Side-chain swaps in a minibinder against riboflavin kinase

The target was riboflavin kinase from the Patescibacteria group.

Target sequence: MKNKRDFWYQDKIVHGGGGGRTIGFPTINLNQKPFINHLKEGVYSAKVKYLSKVYLGTLYFGPRLINKETKPILEIHILDFDKDIYGETVEFKIGQYIREVKKFESLESLKRQIKKDVEKIRSL

Starting binder sequence: QKREDRELFYIAVRTGPEDSLKEVAEELFKMLEELGLDEEAEIYRERLEKAKSRDEYISILLEIYMAIEEASQ

Structure prediction before any mutation:
């Protein structure tokens, strides 16, 4: 989906990171419909525009677990960003494919992989 | 440090494979039990079973993670 990846997509934030807890890790849950069958599941770099500033993000496009839904989740974790933007509108852009979704082996190995992802994204 | 580690955990649980949340939970329960917090583990297990959404489930996992962190220093 070249037009979707070359385009600033606009979305309203209806799910904030942390749900009923405030932990300062803003993750935005986005409308996945435009990307189903057009985007390979995996981890991507992303850019998020909020109030005319551009932030880096880690984008995850992959399956849901708890609700037994077959639709993938599209979420972006915004780096260097600690504002609560629930209910606000942001723009985002999908960047480079980083890797496929990793199978669980251990919490420590998963955390190490996430750290590598963030380091790679910061270097692009 | 604590914040960076909590952030990595949070990203990991939100972006893991479809069944990874339950596997993360079981790993956290083992950690609680290793710390002698078996009663706490049972209470958290019941709360996870009653969670009504993915966001609530993940929020409880983070609570467990932070409790382990504090008990471990």
């Amino acid at each position: 989906m070249k037009n979707k990846r070359d385009f600033w997509y606009q979305d309203k934030i209806v799910h904030g990171g942390g749900g009923g807890r405030t932990i300062g890790f803003p993750t935005i849950n986005l409308n996945q419909k435009p990307f189903i069958n057009h985007l390979k599941e995996g981890v991507y770099s992303a850019k998020v525009k909020y109030l005319s500033k551009v932030y880096l993000g880690t984008l995850y496009f992959g399956p849901r677990l708890i609700n037994k839904e077959t639709k993938p989740i599209l979420e972006i974790h915004i780096l260097d960003f600690d504002k609560d933007i629930y209910g606000e509108t942001v723009e985002f852009k999908i960047g480079q494919y980083i890797r496929e979704v990793k199978k669980f082996e251990s919490l420590e190995s998963l955390k190490r992989q996430i750290k590598k992802d963030v380091e790679k994204i910061r270097s692009l | 440090q604590k914040r960076e580690d909590r952030e990595l955990f949070y990203i990991a649980v939100r972006t893991g494979p479809e069944d990874s949340l339950k596997e993360v939970a079981e790993e956290l329960f083992k950690m609680l039990e290793e710390l002698g917090l078996d009663e706490e583990a049972e209470i958290y297990r019941e709360r996870l079973e009653k969670a009504k959404s993915r966001d609530e489930y993940i929020s409880i996992l983070l609570e467990i993670y932070m409790a382990i962190e504090e008990a471990s220093q």

All structures and binding outcomes here were computed, and none was measured.

1. The first variant was E7Y/E18L. The binder's Glu7, in helix 1, lay against the target's Phe25 and hydrogen-bonded to its His77, while Glu18, in helix 2, touched the target's Pro63 and Leu65. Taken as a whole, the variant was predicted to bind less tightly than the starting design. Tyr7 kept Phe25 but lost His77, and Leu18 moved to the target's Ile66. The lost hydrogen bond may have mattered, although either swap could have been responsible.

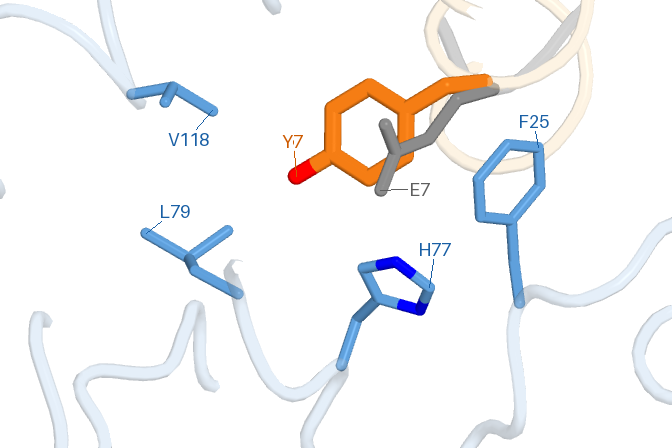
E7Y near the target's Phe25 and His77, with the old side chain gray, the new one orange and target residues blue. Each close-up shows one of several predicted models, with close polar atoms joined by dashes; the text goes by what most predictions agree on, which may be fewer bonds.

2. V24E changed a helix 2 valine that rested on the target's Phe104. If this swap were made, the prediction ran, binding would probably be severely compromised. The variant could not be placed on the target with confidence. A likely reason was the cost of pulling a charged carboxylate out of water and onto a hydrophobic surface.

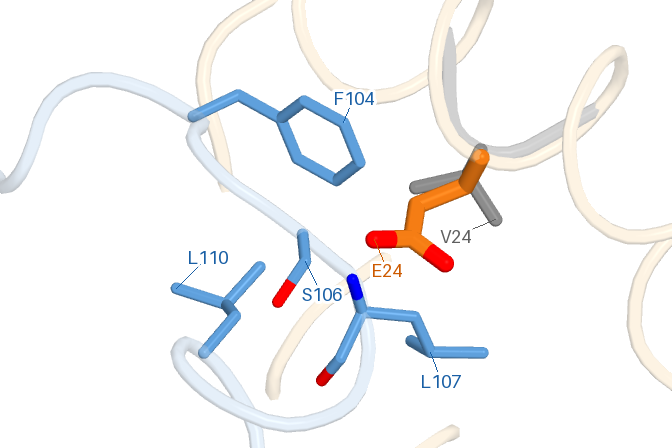
V24E laid onto the earlier design's pose, beside the target's Phe104, Leu107 and Leu110.

3. Y57N replaced a helix 4 tyrosine that leaned on the target's Ile66. The swap left the binder's predicted hold tighter, and it was carried forward. Asn57 made no lasting contact, and the binder's Leu8 and Arg54 drew away from the target's Lys111 and Ile66, respectively. These losses did not explain the gain.

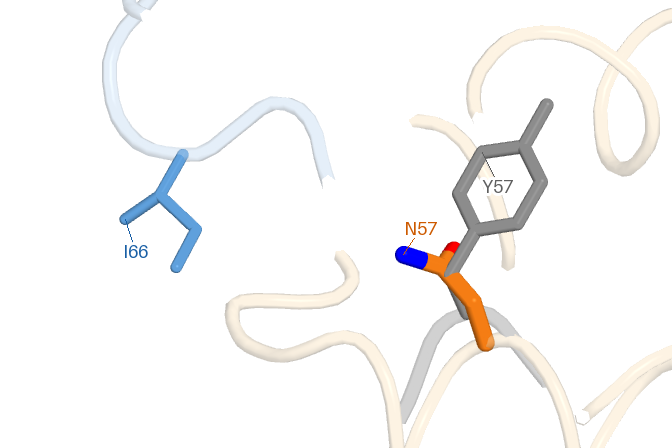
Y57N beside the target's Ile66.

4. P17S/E27Y altered Pro17, a loop residue lying along the target's Val101, Lys102 and Lys103, and Glu27, in helix 2, which hydrogen-bonded to the backbone of the target's Leu107. Our model estimated that the pair greatly diminished binding relative to the best design so far. No reliable pose emerged. Serine may have loosened the loop, or tyrosine may have failed to replace the carboxylate's hydrogen bond.

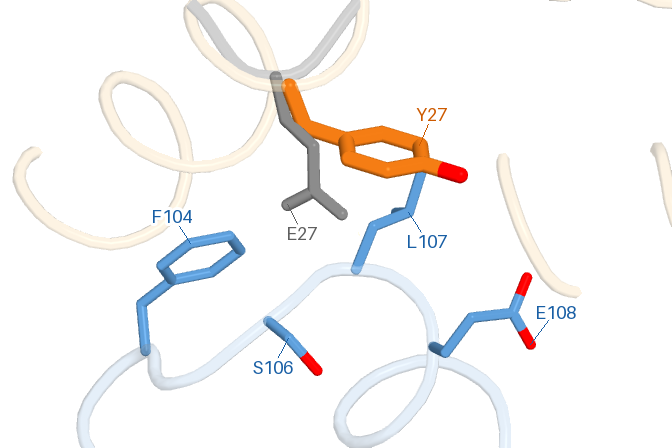
E27Y laid onto the earlier design's pose, near the target's Ser106, Leu107 and Glu108.

5. G16S/M66R changed the loop's Gly16, which only grazed the target's Tyr60 and Val101, and Met66, in helix 4, which had no regular partner. Carrying both, the binder was expected to attach more firmly, and it became the best design so far. Ser16 brushed the target's Tyr60 and Leu110, and Arg66 made no steady contact. Nearby, the binder's Glu18 gained a backbone-to-backbone hydrogen bond with the target's Arg64. Serine, being less flexible than glycine, may have settled the loop, but its effect was not isolated.

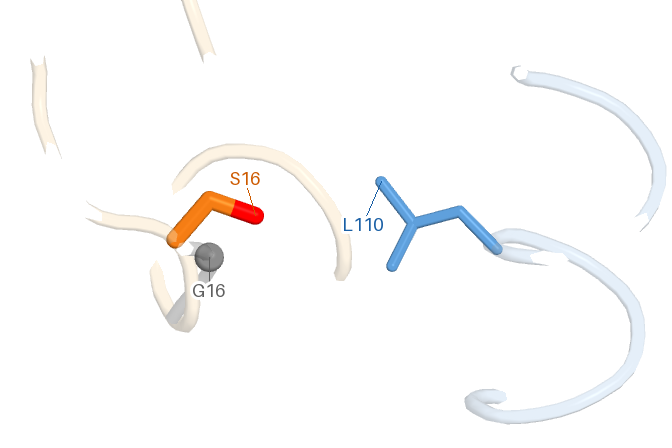
G16S beside the target's Leu110.

6. P17S/D19E changed Pro17, by now against the target's Leu65, Ile66 and Val101, and Asp19, in helix 2, which hydrogen-bonded to the target's backbone at Ile66 and Asn67. The computed verdict was a large loss. Ser17 had no stable contact, Glu19 turned to a salt bridge with the target's Lys103, and the binder's Glu18 lost its bonds to the target's Arg64. The new ion pair apparently could not replace the grip on that target loop.

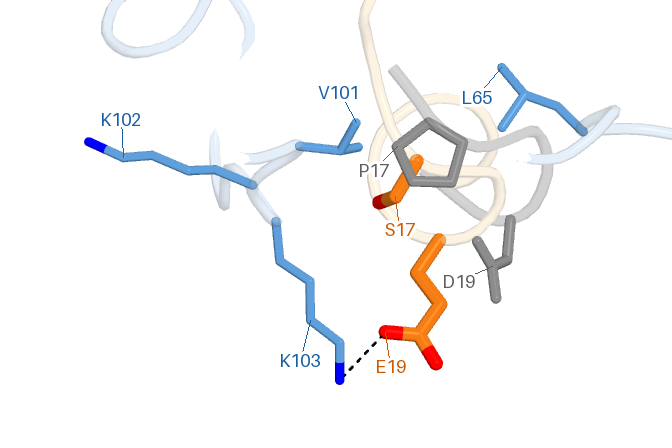
P17S/D19E near the target's Leu65, Val101 and Lys103, with the old binder laid onto the new pose.

7. D19W/R54D removed the same aspartate along with Arg54, in helix 4, which touched the target's Ile73 and formed a salt bridge with its Glu75. This variant was predicted to bind far less tightly than the best design so far. The pose shifted, with Trp19 against the target's Lys103 and Asp54 paired with its Arg64. Tryptophan cannot accept hydrogen bonds as aspartate does, and Glu75 would repel an acid, so both swaps were plausible causes.

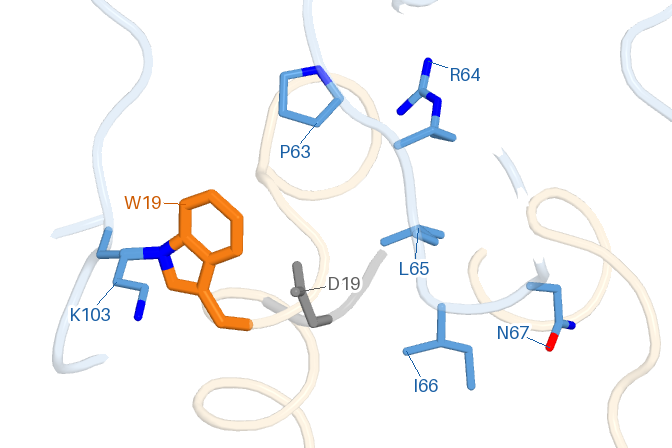
D19W with the target's Pro63 to Asn67 and Lys103.

8. R6Q/A12G altered two helix 1 residues, Arg6 on the target's Phe25 and Ala12 on its Leu110. If both swaps were made, binding would probably be improved, according to the model, and both were kept. Gln6 still met Phe25, while Gly12 only skimmed the target's Leu110 and Ile114. Helix 2 gained contacts with the target's Lys103 and Glu105 and lost others with its Phe104 and Ser106. Removing a methyl group may have let the binder settle differently, but the contacts gave no clear explanation.

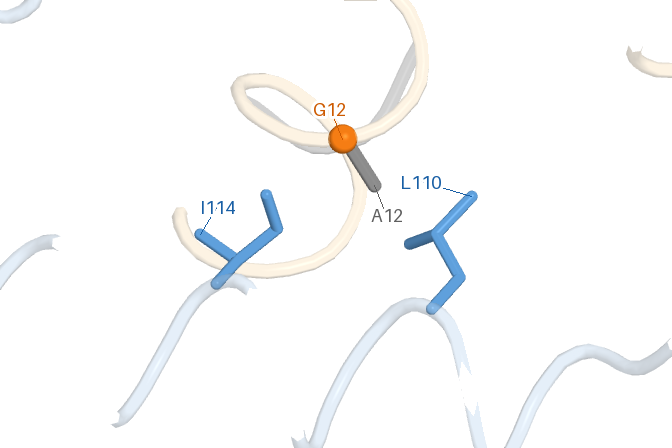
A12G beside the target's Leu110 and Ile114.

9. L8V/E18Y changed Leu8, in helix 1, which lay on the target's Ile114 and Lys115, and Glu18, which held the target's Arg64 through a salt bridge and a backbone hydrogen bond. The pair left the modelled hold looser than that of the best design so far. Val8 kept its neighbors and added the target's Lys111, whereas Tyr18 left Arg64 for the target's Leu65 and Ile66. Losing the charge pair seemed the likelier cause.

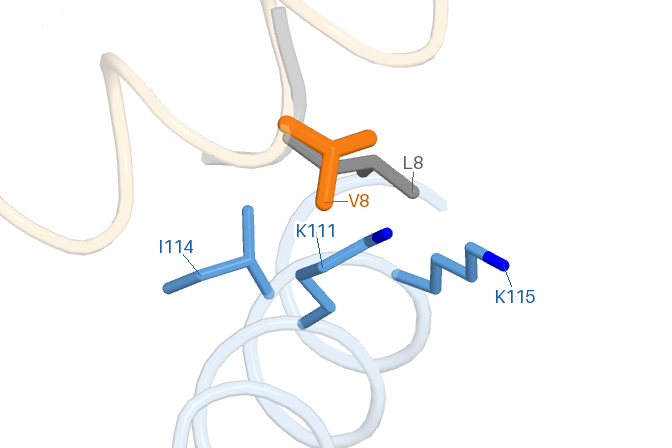
L8V among the target's Lys111, Ile114 and Lys115.

10. S20T/S59E replaced Ser20, in helix 2, which touched the target's Lys103, and Ser59, in helix 4, which had no consistent contact. Our model estimated that these swaps diminished binding. Glu59 reached the target's Ile23, but Thr20 scarcely met Lys103, and the binder's Val24 lost the target's Phe104. Threonine's branch may have displaced helix 2, or the acid may have suited its hydrophobic neighbor poorly.

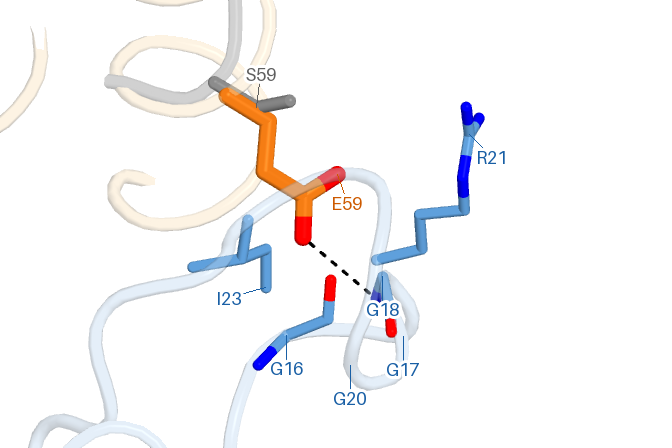
S59E near the target's Gly16, Arg21 and Ile23.

11. D19E/A25G lengthened Asp19, which touched the target's Leu65 and bonded to its backbone at Ile66 and Asn67, and trimmed Ala25, a helix 2 residue without a steady target partner. With these swaps, the binder was expected to attach much less firmly. Glu19 kept the backbone bonds, but the binder's Pro17 lost the target's Pro63 and Leu65. The extra methylene may have disturbed the fit between the loops, and glycine may have weakened the helix.

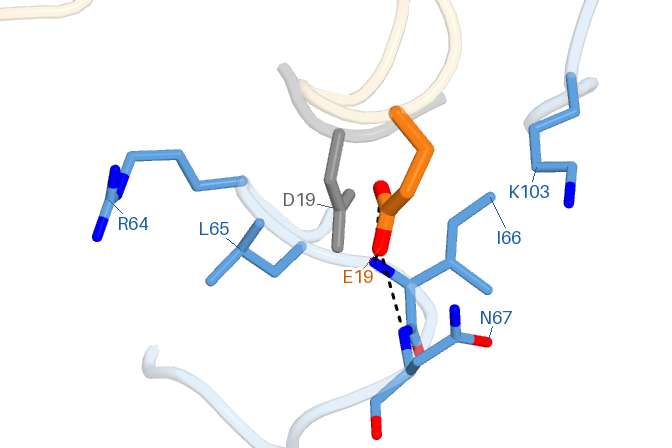
D19E beside the target's Ile66, Asn67 and Lys103.

12. K52D reversed the charge of a binder loop residue that only just reached the target's Arg64. The computed verdict was neutral, and the swap was not kept. Asp52 remained equally marginal, although the binder's Asp19 gained a hydrogen bond to the target's Asn67. The position was probably too peripheral for its charge to matter.

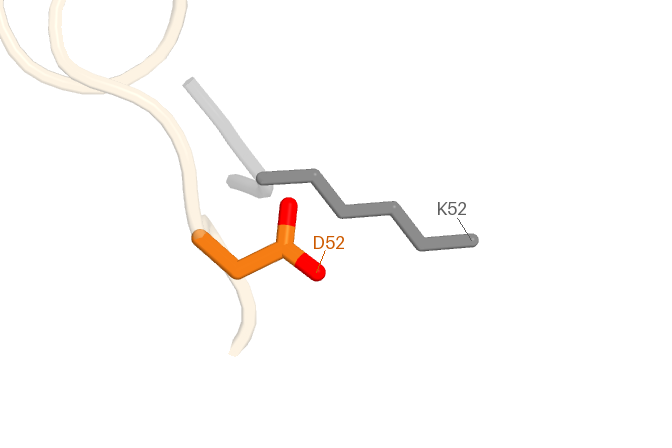
K52D, with no target residue close enough to be drawn.

13. P17A/D38R changed Pro17, nestled among the target's Pro63, Leu65, Ile66 and Val101, and Asp38, in helix 3, which made no regular contact. The variant was predicted to bind less tightly than the best design so far. Arg38 found no partner, while Ala17 bonded through its backbone to the target's Lys102 and touched its Lys103. The binder's Glu18 lost the target's Arg64, suggesting that proline had helped to position its neighbor.

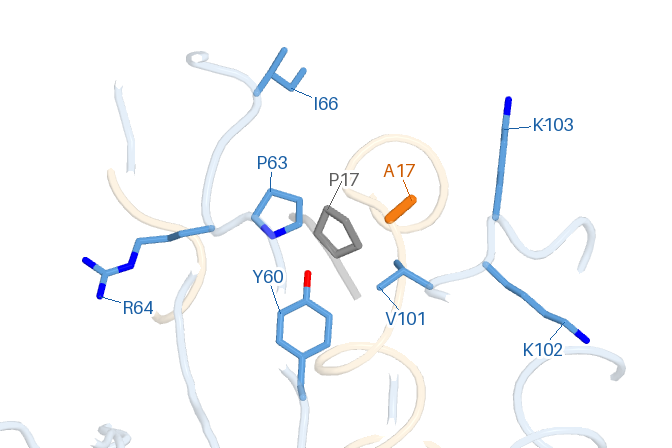
P17A among the target's Pro63, Ile66, Val101, Lys102 and Lys103.

14. R14F/P17S replaced that proline together with Arg14, in helix 1, which lay on the target's Thr27 and formed a salt bridge with its Glu75. Were both swaps made, predicted binding would be badly compromised. Phe14 spread over the target's Thr27, Tyr60 and Glu75 to His77, and Ser17 bonded to the backbone of its Lys102. The broader aromatic contact apparently did not make up for the lost salt bridge and proline ring.

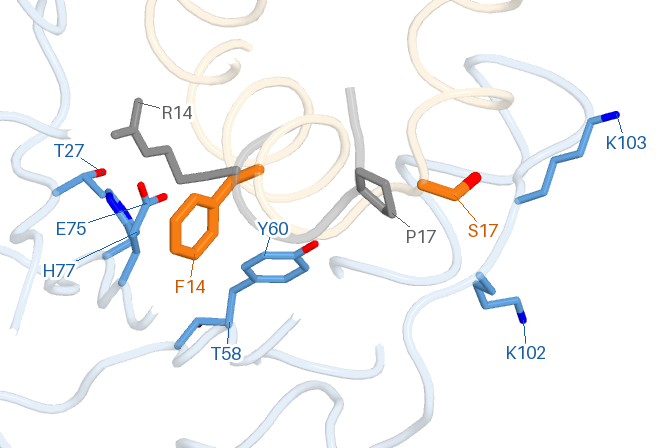
R14F/P17S with the target's Thr27, Tyr60, Glu75, His77 and Lys102.

15. V24A/L62K altered Val24, then against the target's Phe104, Ser106 and Leu107, and Leu62, in helix 4, against its Phe25. The swaps left the predicted hold far looser, and no dependable pose was found. Alanine probably underfilled one hydrophobic site while lysine brought charge to another, but their effects could not be separated.

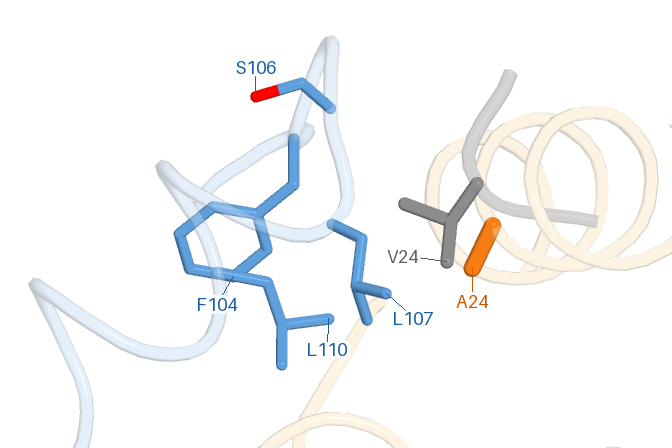
V24A laid onto the earlier design's pose, beside the target's Phe104, Ser106 and Leu107.

16. S16H/E56A changed Ser16, in light contact with the target's Tyr60, Lys102 and Phe104, and Glu56, in helix 4, which had no stable target contact. Our model estimated that the pair weakened binding. His16 hydrogen-bonded to the backbone of Lys102 and pressed on the target's Phe104 and Leu110, while Ala56 stayed uninvolved. The binder's Ser20 lost the target's Lys103, so the larger ring may have made its contacts at the expense of its neighbors.

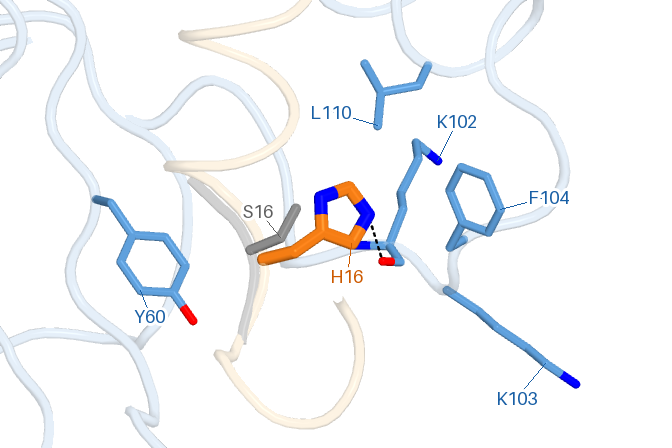
S16H among the target's Tyr60, Lys102, Phe104 and Leu110.

17. G12A/P17E restored alanine where Gly12 skimmed the target's Leu110 and Ile114, and put an acid in the hydrophobic site of the binder's Pro17. Carrying both, the binder was expected to attach far less firmly. Ala12 made fuller contact with both residues, but Glu17 kept only the target's Leu65 and Val101, and the binder's Glu18 parted from the target's Arg64. Because earlier designs had tolerated Ala12, the proline swap seemed the larger liability.

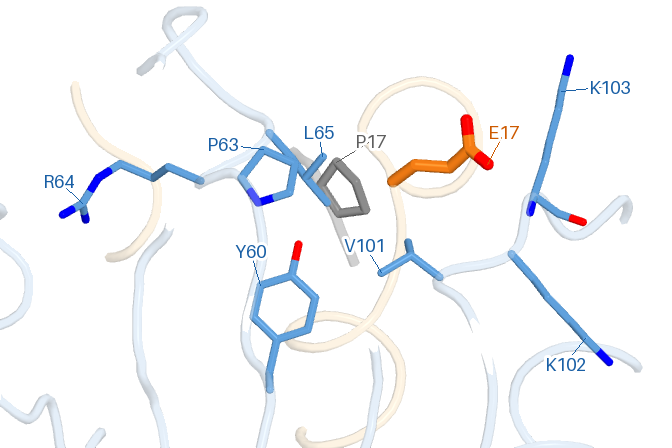
P17E near the target's Pro63, Arg64, Leu65 and Val101.

18. R14H changed only the arginine that met the target's Thr27 and Glu75. The computed verdict was a large loss against the best design so far. His14 still touched both, but a hydrogen bond replaced the salt bridge, and the binder's Pro17 lost the target's Pro63, Leu65 and Ile66. Like phenylalanine, the shorter and mostly neutral histidine probably lacked the reach and charge this site favored.

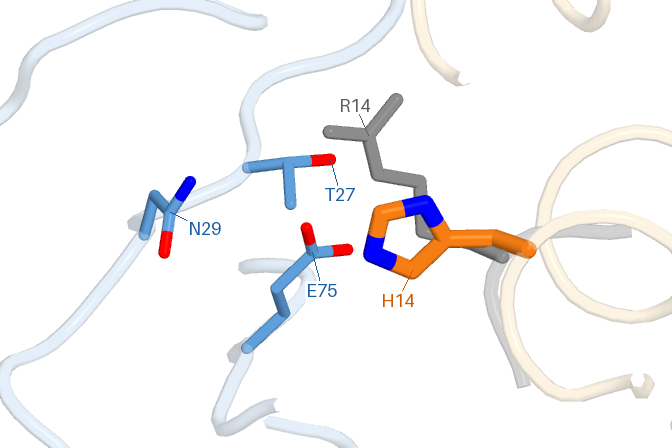
R14H beside the target's Thr27, Asn29 and Glu75.

19. F9V/E18Q shrank Phe9, in helix 1, which rested on the target's Leu107, and neutralized Glu18, the partner of the target's Arg64. Taken together, the swaps were predicted to make binding much weaker. Val9 touched the target's Leu107 and Lys111, while the binder's Asp5 lost its salt bridge to that lysine. Gln18 moved to the target's Leu65 and Ile66. Losing these ion pairs offered a plausible explanation, though neither swap was tested alone.

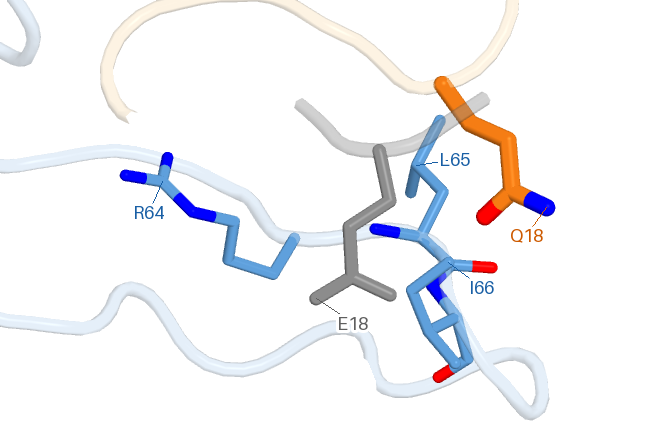
E18Q beside the target's Arg64, Leu65 and Ile66.

The best design overall was variant 8, carrying R6Q/A12G/G16S/Y57N/M66R. It was predicted to bind far better than the starting design, with a confidently modelled interface.

Final binder sequence: QKREDQELFYIGVRTSPEDSLKEVAEELFKMLEELGLDEEAEIYRERLEKAKSRDENISILLEIYRAIEEASQ

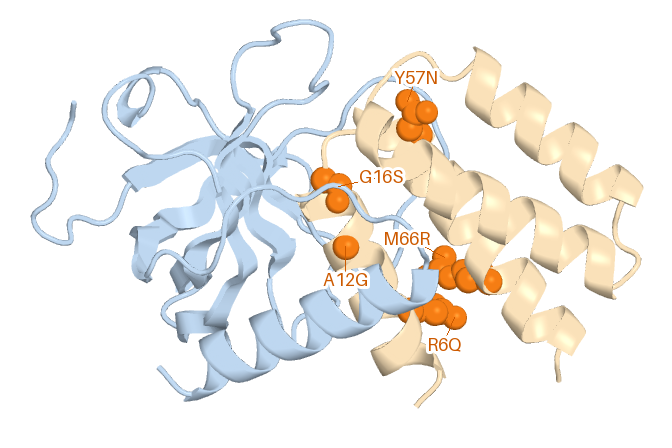
The final complex, with the target pale blue, the binder pale orange and the side chains that differ from the start as orange spheres.

The predictions most clearly favored a long, positive side chain at binder position 14, facing the target's Glu75, and a hydrophobic one such as valine at position 24, against the target's Phe104 and Leu107. A single swap at either caused a large predicted loss. They also favored the binder's Pro17, Glu18 and Asp19, which offered the target's loop from Pro63 to Asn67 a rigid nonpolar ring, an acid for Arg64 and a short acceptor for backbone hydrogen bonds. Every variant that altered one of these fared worse, although each carried a second swap.

Paired swaps gave more tentative support to the binder's Glu7 at the target's His77, Glu27 at its Leu107 backbone, Arg54 at its Glu75 and Leu62 at its Phe25, and to small residues at binder positions 12 and 16. Asparagine was preferred to tyrosine at position 57, for no evident reason. The predictions argued against placing charge on the hydrophobic patches, giving up salt bridges for broader contact, and adding bulk in or beside the loop after the binder's first helix.